Designing a minibinder against a DUF4097 domain-containing protein from Anaerolineales

Target sequence: MKTTQFIETADEQTRLDVLVEVGTVTIRPSTEKVITVDATYRHMDVWVERQGDTVVVRAEQEETFLQSLTRLFNNDHPKADITIHLPAHCGVHAKTVTGKLSIEGVQAPVTARVITGKLTLKEIEGPIYAKTITGKLSYTGELTEENHRFETVTGEIVLTLPQTTNARLAAQTATGSLSCRLPLTDLQEERHFVGGKLQGALGNGAGRIKAKISTGSLVIRPLATKQKEPGALKGELEPA

Starting binder: MTRAERFDLMEEAVREFSEKNGDNPGVMADFARLAMPVLDERDERDEERFWNGRYFDDDDDDDYRRRRR

Co-folded model of the target and the binder:
């Protein structure tokens, strides 16, 4: 395993574009005006390059390693574990092919894709476009009153949201279930033998949440961290 | 085969391959490297539609639109 650090300057227009073929990507906010990329990797070409306003991060399998079939018969497979710290205002476009992608604390637009693996988003103060093919997609935190889209072909989408969330929800699955454990108004639900649609308003309905699943489930659940007021001992709580 | 049908077949192939080979990240990466051009074509169009708030885009290989703000 090789360890390398890259540092790029960041200004008001700087965005991040990440592609990691195999491994783990963790993206977190920093108060410094730089993008810092810490990479630990093997059998990967890892490089960072500024292209205009975009800082491009790539971790791709080595060309010579792709030509070696002996790699398929041992445990020394290609891997890159990458941690990125950036100013919170930087827009993020991140993709992994196989592995984990985690993005926390960004105050800008986020596009996130994982083909196979886990996609975890936390505390994003901007519009979100997130998709997996196979795996779990999780969001925790407040959602802005902007447009948000969460998709998976096969897997589970779990949105853990405060009860103060304002969005019109449109969710569908071709096979599986849709569950929203936050109060919905204007509820319109279609249940088919194997799938369904769920629409309604969270809070005042000002934002938009679209969720699409081919096979699997959606769970929207309350963020259970703090008491919203004293005297909540009178629980007319509807947990589901 | 239509573009949409090709995309759907590739997504299904990724799902099936990952069920059989998901514990081998190197094999999955090799397979997905072959699949990415097809998946990216549709994903780029869907991303543009999402960020621009438009529906029914033409084929969107015209990159100059992404740079207009």
């Amino acid at each position: 395993m090789k360890t390398t650090q890259f540092i790029e300057t960041a200004d008001e227009q700087t965005r991040l574009d990440v592609l990691v073929e195999v491994g783990t990507v963790t993206i977190r906010p920093s108060t410094e005006k730089v993008i810092t990329v810490d990479a630990t990797y093997r059998h990967m070409d890892v490089w960072v390059e500024r292209q205009g306003d975009t800082v491009v991060v790539r971790a791709e399998q080595e060309e010579t390693f792709l030509q070696s079939l002996t790699r398929l018969f041992n445990n020394d497979h290609p891997k890159a574990d990458i941690t990125i710290h950036l100013p919170a205002h930087c827009g993020v476009h991140a993709k992994t092919v196989t592995g984990k992608l985690s993005i926390e604390g960004v105050q800008a637009p986020v596009t996130a894709r994982v083909i196979t693996g886990k996609l975890t988003l936390k505390e994003i103060e901007g519009p979100i476009y997130a998709k997996t093919i196979t795996g779990k997609l999780s969001y925790t935190g407040e959602l802005t009153e902007e447009n948000h889209r969460f998709e998976t072909v096969t897997g589970e989408i779990v949105l853990t949201l405060p009860q103060t969330t304002n969005a019109r929800l449109a969710a569908q699955t071709a096979t599986g279930s849709l569950s929203c454990r936050l109060p919905l108004t204007d509820l319109q639900e279609e249940r088919h033998f194997v799938g369904g649609k769920l629409q309604g308003a969270l809070g005042n309905g000002a934002g938009r949440i679209k969720a699409k699943i081919s096979t699997g489930s959606l769970v929207i659940r309350p963020l259970a961290t703090k008491q919203k007021e004293p005297g909540a001992l009178k629980g007319e709580l509807e947990p589901a | 085969m239509t573009r949409a049908e090709r995309f759907d077949l590739m997504e299904e192939a990724v799902r099936e391959f990952s069920e059989k080979n998901g514990d081998n990240p190197g094999v999955m990466a090799d397979f997905a490297r072959l699949a990415m051009p097809v998946l990216d074509e549709r994903d780029e169009r869907d991303e543009e539609r999402f960020w621009n708030g438009r529906y029914f885009d033409d084929d969107d290989d015209d990159d100059y639109r992404r740079r207009r703000r």

All structures and binding outcomes here come from prediction, not from laboratory measurement.

1. The first variant combines D30Y and F50W. Binder D30, in helix 2, hydrogen-bonds to target Q61 and pairs with R71, while F50 nestles among target I128, Y129, N147, H148 and R149. The pair is predicted to be harmless, but gains nothing and is not kept. The binder shifts, with Y30 against target L66 and W50 against P127, I128 and Y129. Another aromatic ring seems acceptable at 50.

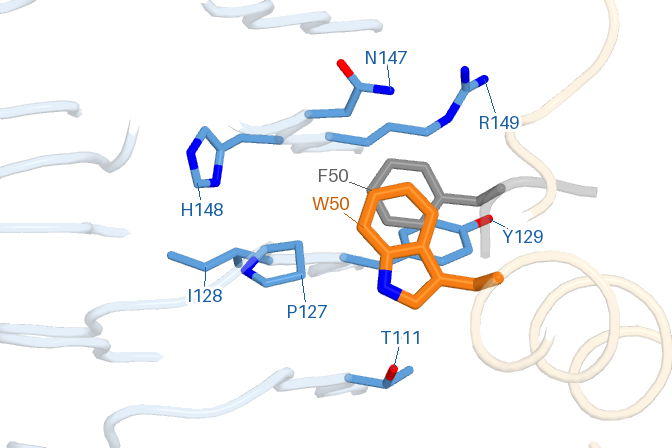
F50W beside target residues 127–129 and 147–149, with the old side chain gray, the new one orange and the target blue. The close-ups each come from a single predicted structure, whose polar contacts are dashed; the text goes by what most predictions agree on, which may be fewer bonds.

2. Next come E47T and F50V. Binder E47, in helix 2, hydrogen-bonds to target H93 and lies against T111 and Y129, close to F50's patch. Predicted affinity falls, and the swaps are dropped. No reliable binding position emerges. Both replacements are short and beta-branched, so they may neither reach the target nor suit the helix.

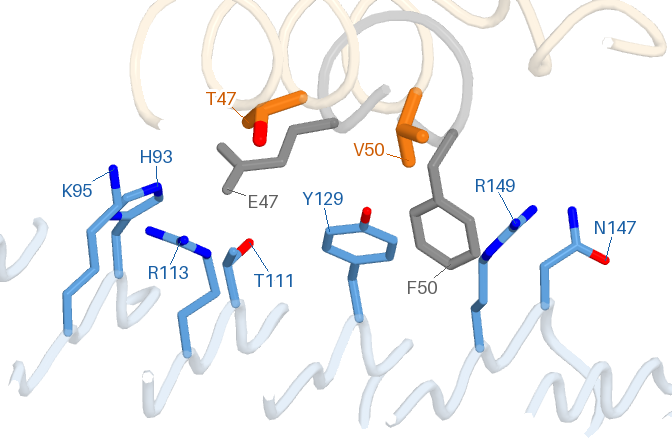
F50V and E47T laid onto the earlier pose, near target H93, T111, Y129 and R149.

3. This variant makes V27L, D30G and Y55D. Binder V27 grazes target L72, D30 holds Q61 and R71, and loop residue Y55 has no consistent partner. It is expected to be a stronger binder and becomes the best design so far. D55 forms a salt bridge with target R149 and a backbone hydrogen bond with K210, while L27 and G30 contribute little contact. An acid beside this basic patch plausibly helps, though no swap is isolated.

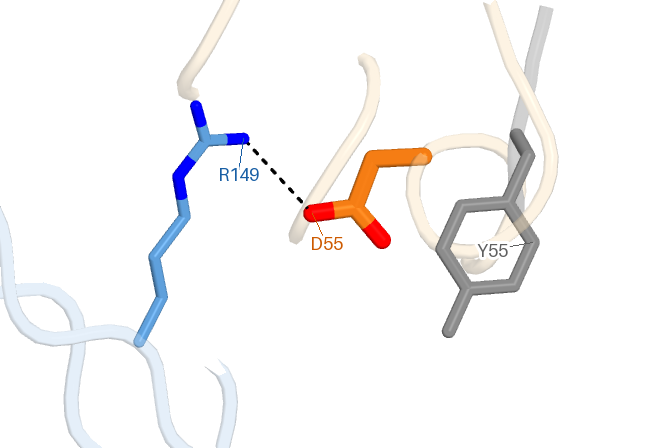
Y55D beside target R149, with the old binder laid onto the new pose.

4. P25W and G30H alter the start of helix 2, where P25 rests on target H77 and G30 brushes Q61. Predicted affinity holds level, so neither is kept. W25 covers target V22, G23, T98 and G99, and H30 hydrogen-bonds to Q61 and meets F65. Binder A32 loses target V97, which may offset the additions.

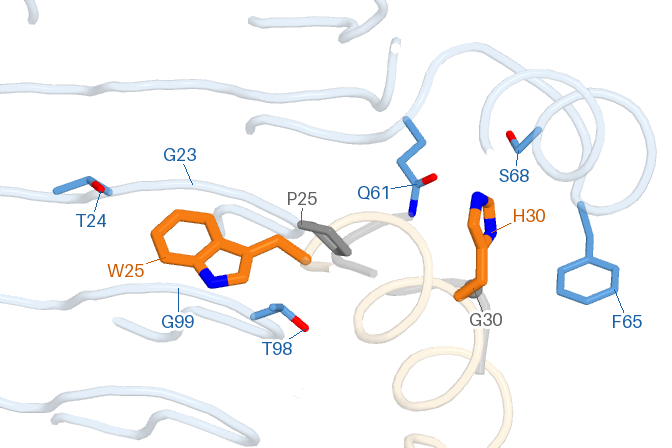
P25W and G30H near target G23, Q61, F65, T98 and G99.

5. D43Q and W51Y sit farther along helix 2. D43 pairs with target R113 and K131, and W51 lies on P109, P127 and Y129 while hydrogen-bonding to T111. The variant is predicted to be tolerated, without displacing the best design so far. Q43 still touches R113, and Y51 retains P109, P127 and the T111 bond. The charge at 43 looks dispensable.

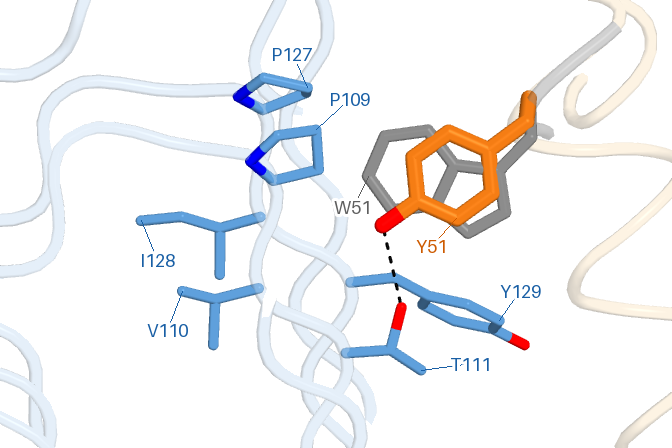
W51Y among target P109, T111, P127 and Y129.

6. Here the swaps are P25N, R42K and D43E. P25 touches target H77, R42 sits near the like-charged K131, and D43 bridges R113 and K131. Predicted affinity is essentially unchanged, and none is carried forward. N25 makes only glancing contacts, K42 remains near K131, and E43 keeps the R113 bridge. Conserving both charges probably changes little.

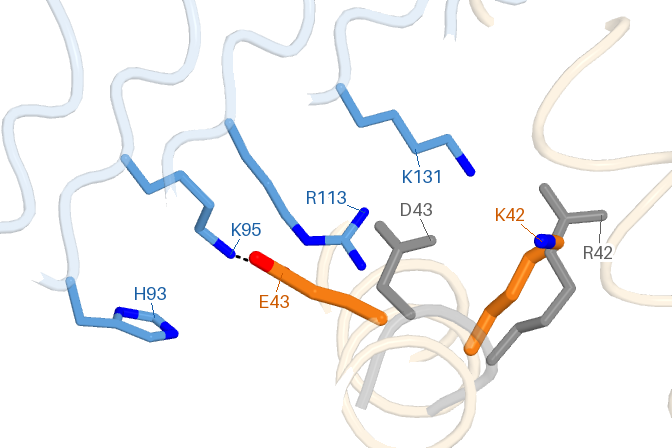
D43E and R42K near target K95, R113 and K131.

7. E16A and D46E follow. E16, in helix 1, has no regular target partner, and D46, in helix 2, only just reaches target Y129. Together they are predicted to be helpful, and both stay. A16 remains out of contact, but E46 bridges target R113 and K131 and hydrogen-bonds to Y129. The extra methylene likely brings the carboxylate within reach, although A16 could also help by favoring the helix.

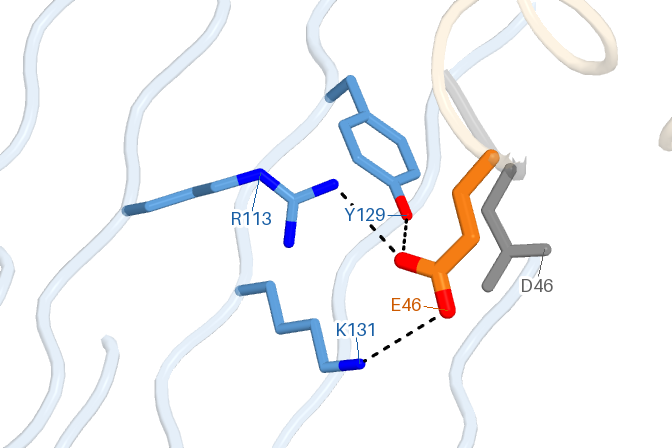
D46E beside target R113, Y129 and K131.

8. This variant pairs P25S with A32D. P25 contacts target H77, and A32, in helix 2, faces V97. The result is predicted to be severely damaging and is discarded. The model cannot place the binder with confidence. Since 25 has already accepted a polar residue, the likelier cause is forcing a charge against hydrophobic V97.

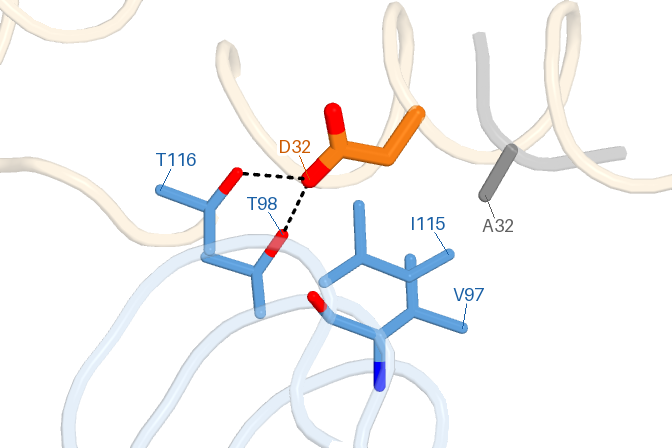
A32D near target V97, T98, I115 and T116.

9. P25V, W51F and F56M come together. P25 touches target H77, W51 contacts P109 and P127 and bonds to T111, and loop residue F56 lies against N147, R208 and K210. A weaker binder is expected, so the swaps are dropped. V25 adds target T98, but F51 cannot hydrogen-bond to T111 and M56 finds no lasting contact. Either loss could explain the decline.

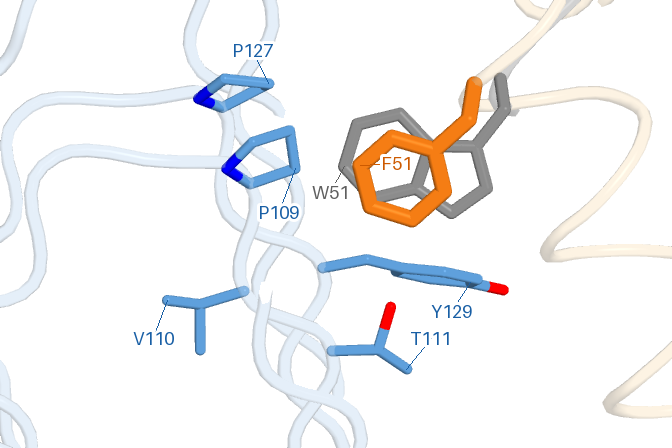
W51F among target P109, T111, P127 and Y129.

10. A29M, E46Q and F50L all lie in helix 2. A29 skims target E21, V22, Q61 and V97, E46 holds R113, K131 and Y129, and F50 occupies its original patch. The combination is predicted to be harmful and is set aside. The binder shifts and M29 meets target E21 and Q61. Neutral Q46 loses both salt bridges, and L50 slides toward P109 and T111, away from residues 147–149. Both anchors are probably weakened.

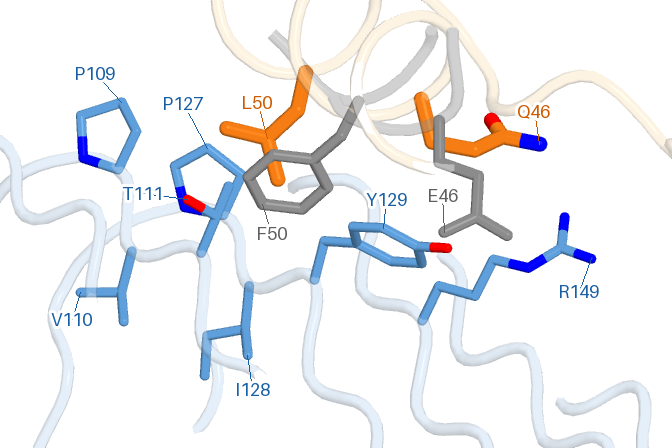
F50L and E46Q near target T111, Y129 and R149, with the old binder laid onto the new pose.

11. In helix 1, the swaps are S18M and E19M. S18 hydrogen-bonds to target T116 and touches T134, while E19 grazes T154. Predicted affinity drops, and neither is retained. M18 leans on T116, M19 has no stable partner, and the binder moves, breaking E46's bridge to target R113. Methionine may be too bulky at 18.

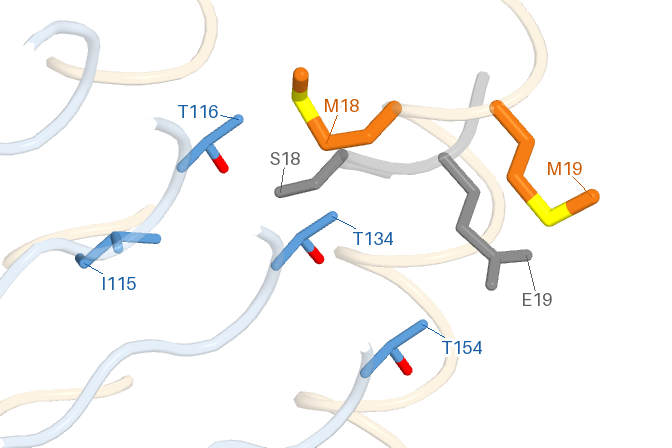
S18M and E19M near target T116, T134 and T154.

12. Now E47R accompanies D61E. E47 engages target H93, T111 and Y129 and by this stage also bridges R113, whereas binder D61, in helix 3, hardly reaches target Q172. This is expected to be a much weaker binder and is rejected. No dependable complex is predicted. Placing arginine beside R113 suggests repulsion, though D61E may contribute.

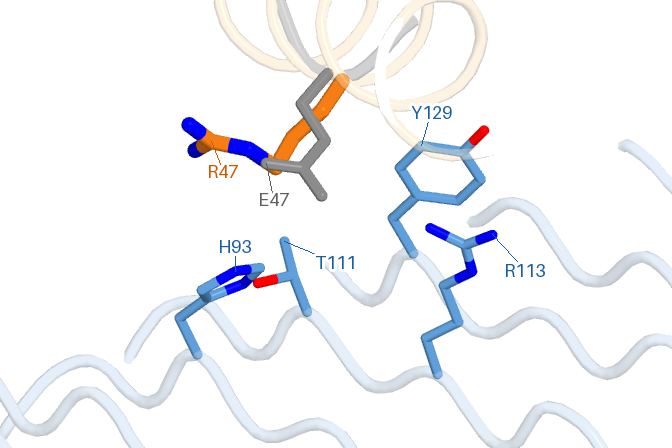
E47R near target H93, T111, R113 and Y129.

13. A32V and D43A are next. A32 touches target V97, and D43 currently bridges K95 and R113. The variant is predicted to be advantageous and takes over as the best design so far. V32 reaches both V97 and I115, while A43 sits against R113 without a charge. Valine probably fills the hydrophobic patch better, and binder E46 and E47 may already satisfy R113.

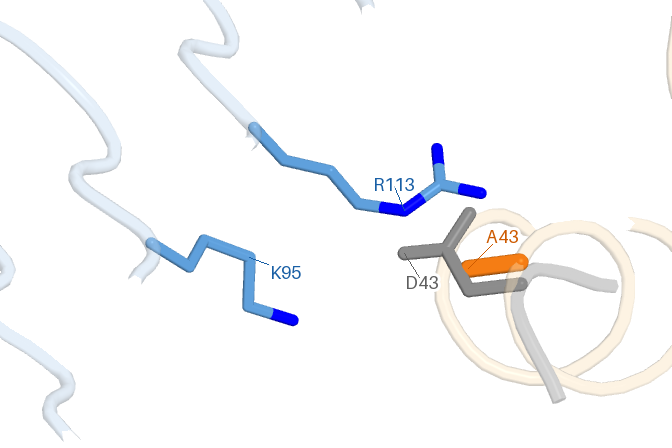
D43A beside target K95 and R113.

14. This variant carries G26V and E47Y. G26, early in helix 2, brushes target Q61, and E47 retains H93, T111, R113 and Y129. Predicted affinity falls sharply, so both are discarded. The binder has no trustworthy placement. Tyrosine removes the charge facing R113, and valine may crowd the space that glycine leaves free.

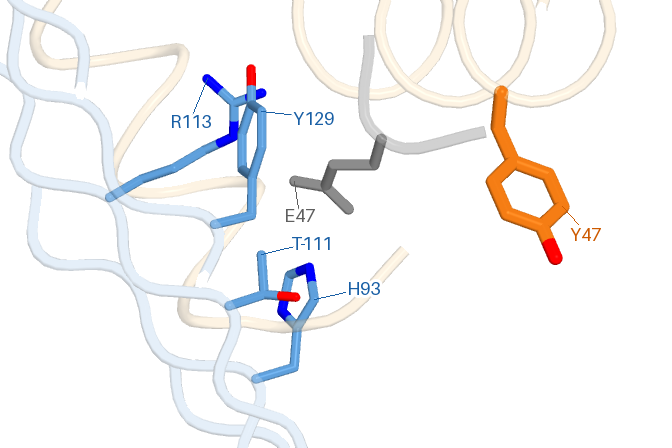
E47Y laid onto the earlier pose, near target H93, T111, R113 and Y129.

15. The swaps are R15A, in helix 1, and M36Q, in helix 2. R15 rests against target T154, and M36 now only skims K95 and V97. Predicted affinity rises, and both are carried forward. A15 lightly touches target I133, T134, V153 and T154, Q36 grazes K95, and binder S18 regains T116 and T134. These modest contacts do not clearly explain the gain.

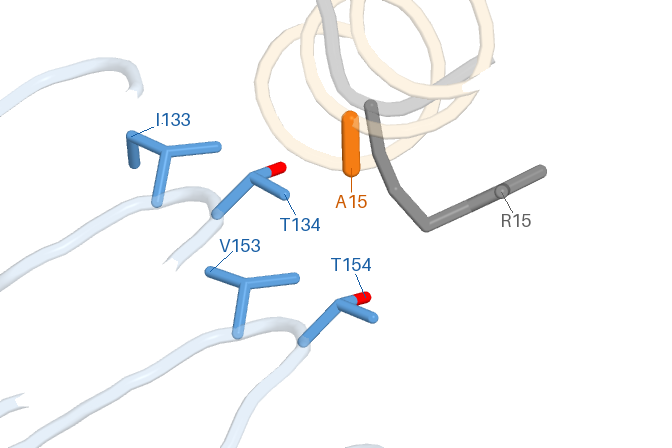
R15A near target I133, T134, V153 and T154.

16. A43S is combined with F50M. A43 touches target R113 and shares a backbone hydrogen bond with it, while F50 still spans I128, Y129 and residues 147–149. The pair is predicted to be very harmful and is not kept. Its docking is too uncertain to read contacts. Position 43 has accepted several polar residues, so losing the ring at 50 is the stronger suspect.

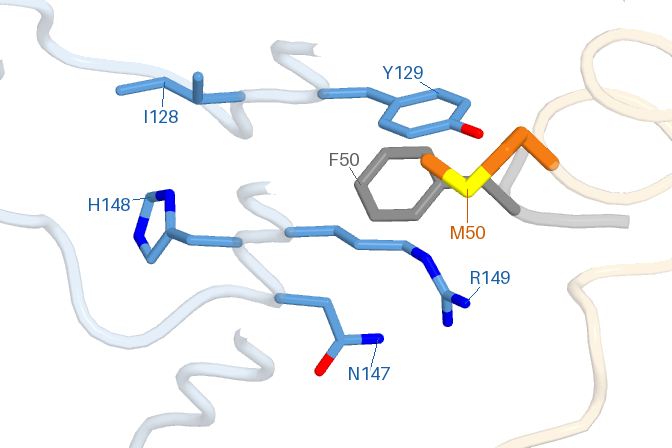
F50M among target I128, Y129, N147, H148 and R149.

17. S18A and M28V change neighboring parts of helices 1 and 2. S18 bonds to target T116 and touches T134, and M28 also lies against T116. A stronger binder is expected, and both swaps stay. A18 keeps contact with T116, V28 meets T98, and binder F17 and G26 pick up target F65 and Q61, respectively. Compact side chains may let the helices settle closer.

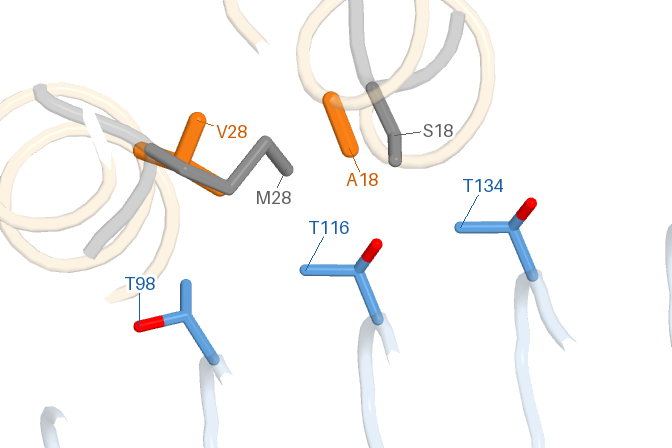
S18A and M28V near target T98, T116 and T134.

18. E19A, D23G and D61E affect helix 1, the following loop and helix 3. None of the old residues consistently touches the target. The variant is predicted to be highly damaging and is dropped. The binder adopts a different pose, with G23 grazing target T154 and the other two out of contact. Direct contacts cannot explain this, although glycine might loosen the loop. D61E also appeared in variant 12, so it remains a suspect.

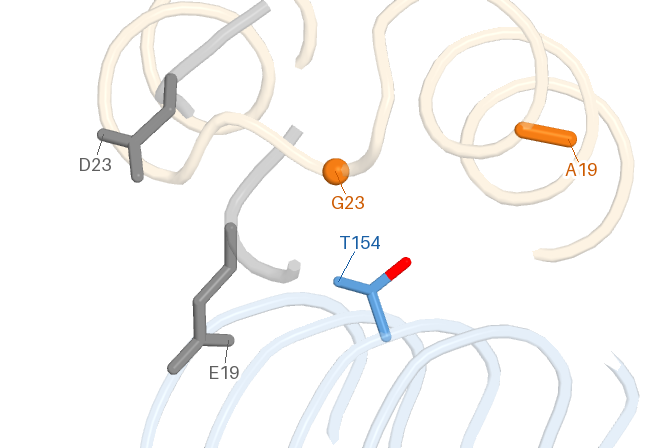
D23G and E19A near target T154, with the old binder laid onto the new pose.

The best design overall is variant 17, which carries R15A, E16A, S18A, V27L, M28V, D30G, A32V, M36Q, D43A, D46E and Y55D. It is predicted to bind far better than the start, with a confidently modelled interface.

Final binder: MTRAERFDLMEEAVAAFAEKNGDNPGLVAGFVRLAQPVLDERAEREEERFWNGRDFDDDDDDDYRRRRR

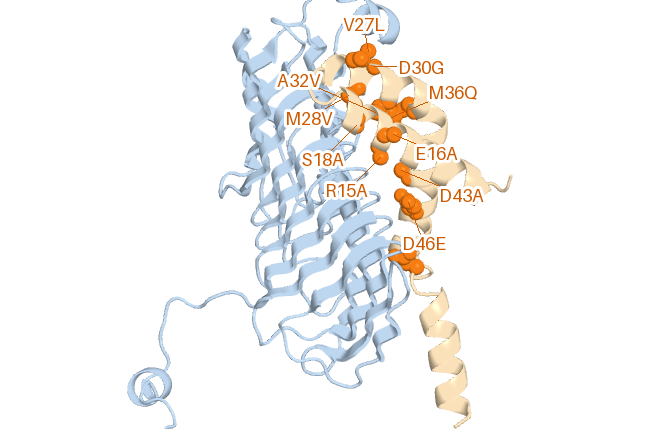
The final complex, with the target pale blue, the binder pale orange and side chains that differ from the start as orange spheres.

What does this target want? The predictions favor acids at binder 46 and 47, facing target R113, with glutamate at 46 also reaching K131. An acid at 55 suits target R149, and binder E11, R33 and D40 pair with target K131, E21 and K95, respectively. Aromatics carry one end of the interface: phenylalanine or tryptophan at 50 against target I128 and Y129, tryptophan or tyrosine at 51 to bond with T111, and phenylalanine at 56 against N147, R208 and K210.

At the other end, the predictions favor compact residues at binder 15, 18 and 28, and valine at 32 against target V97 and I115. Binder F17, L27, F31 and L34 gather around target F65. Positions 25, 30 and 43 appear more forgiving. The changes to avoid, each inferred from combined swaps, are replacing E47, neutralizing E46, removing the ring at 50, putting a charge at 32, adding bulk at 18 or 26, and assuming that residues away from the interface are free to change.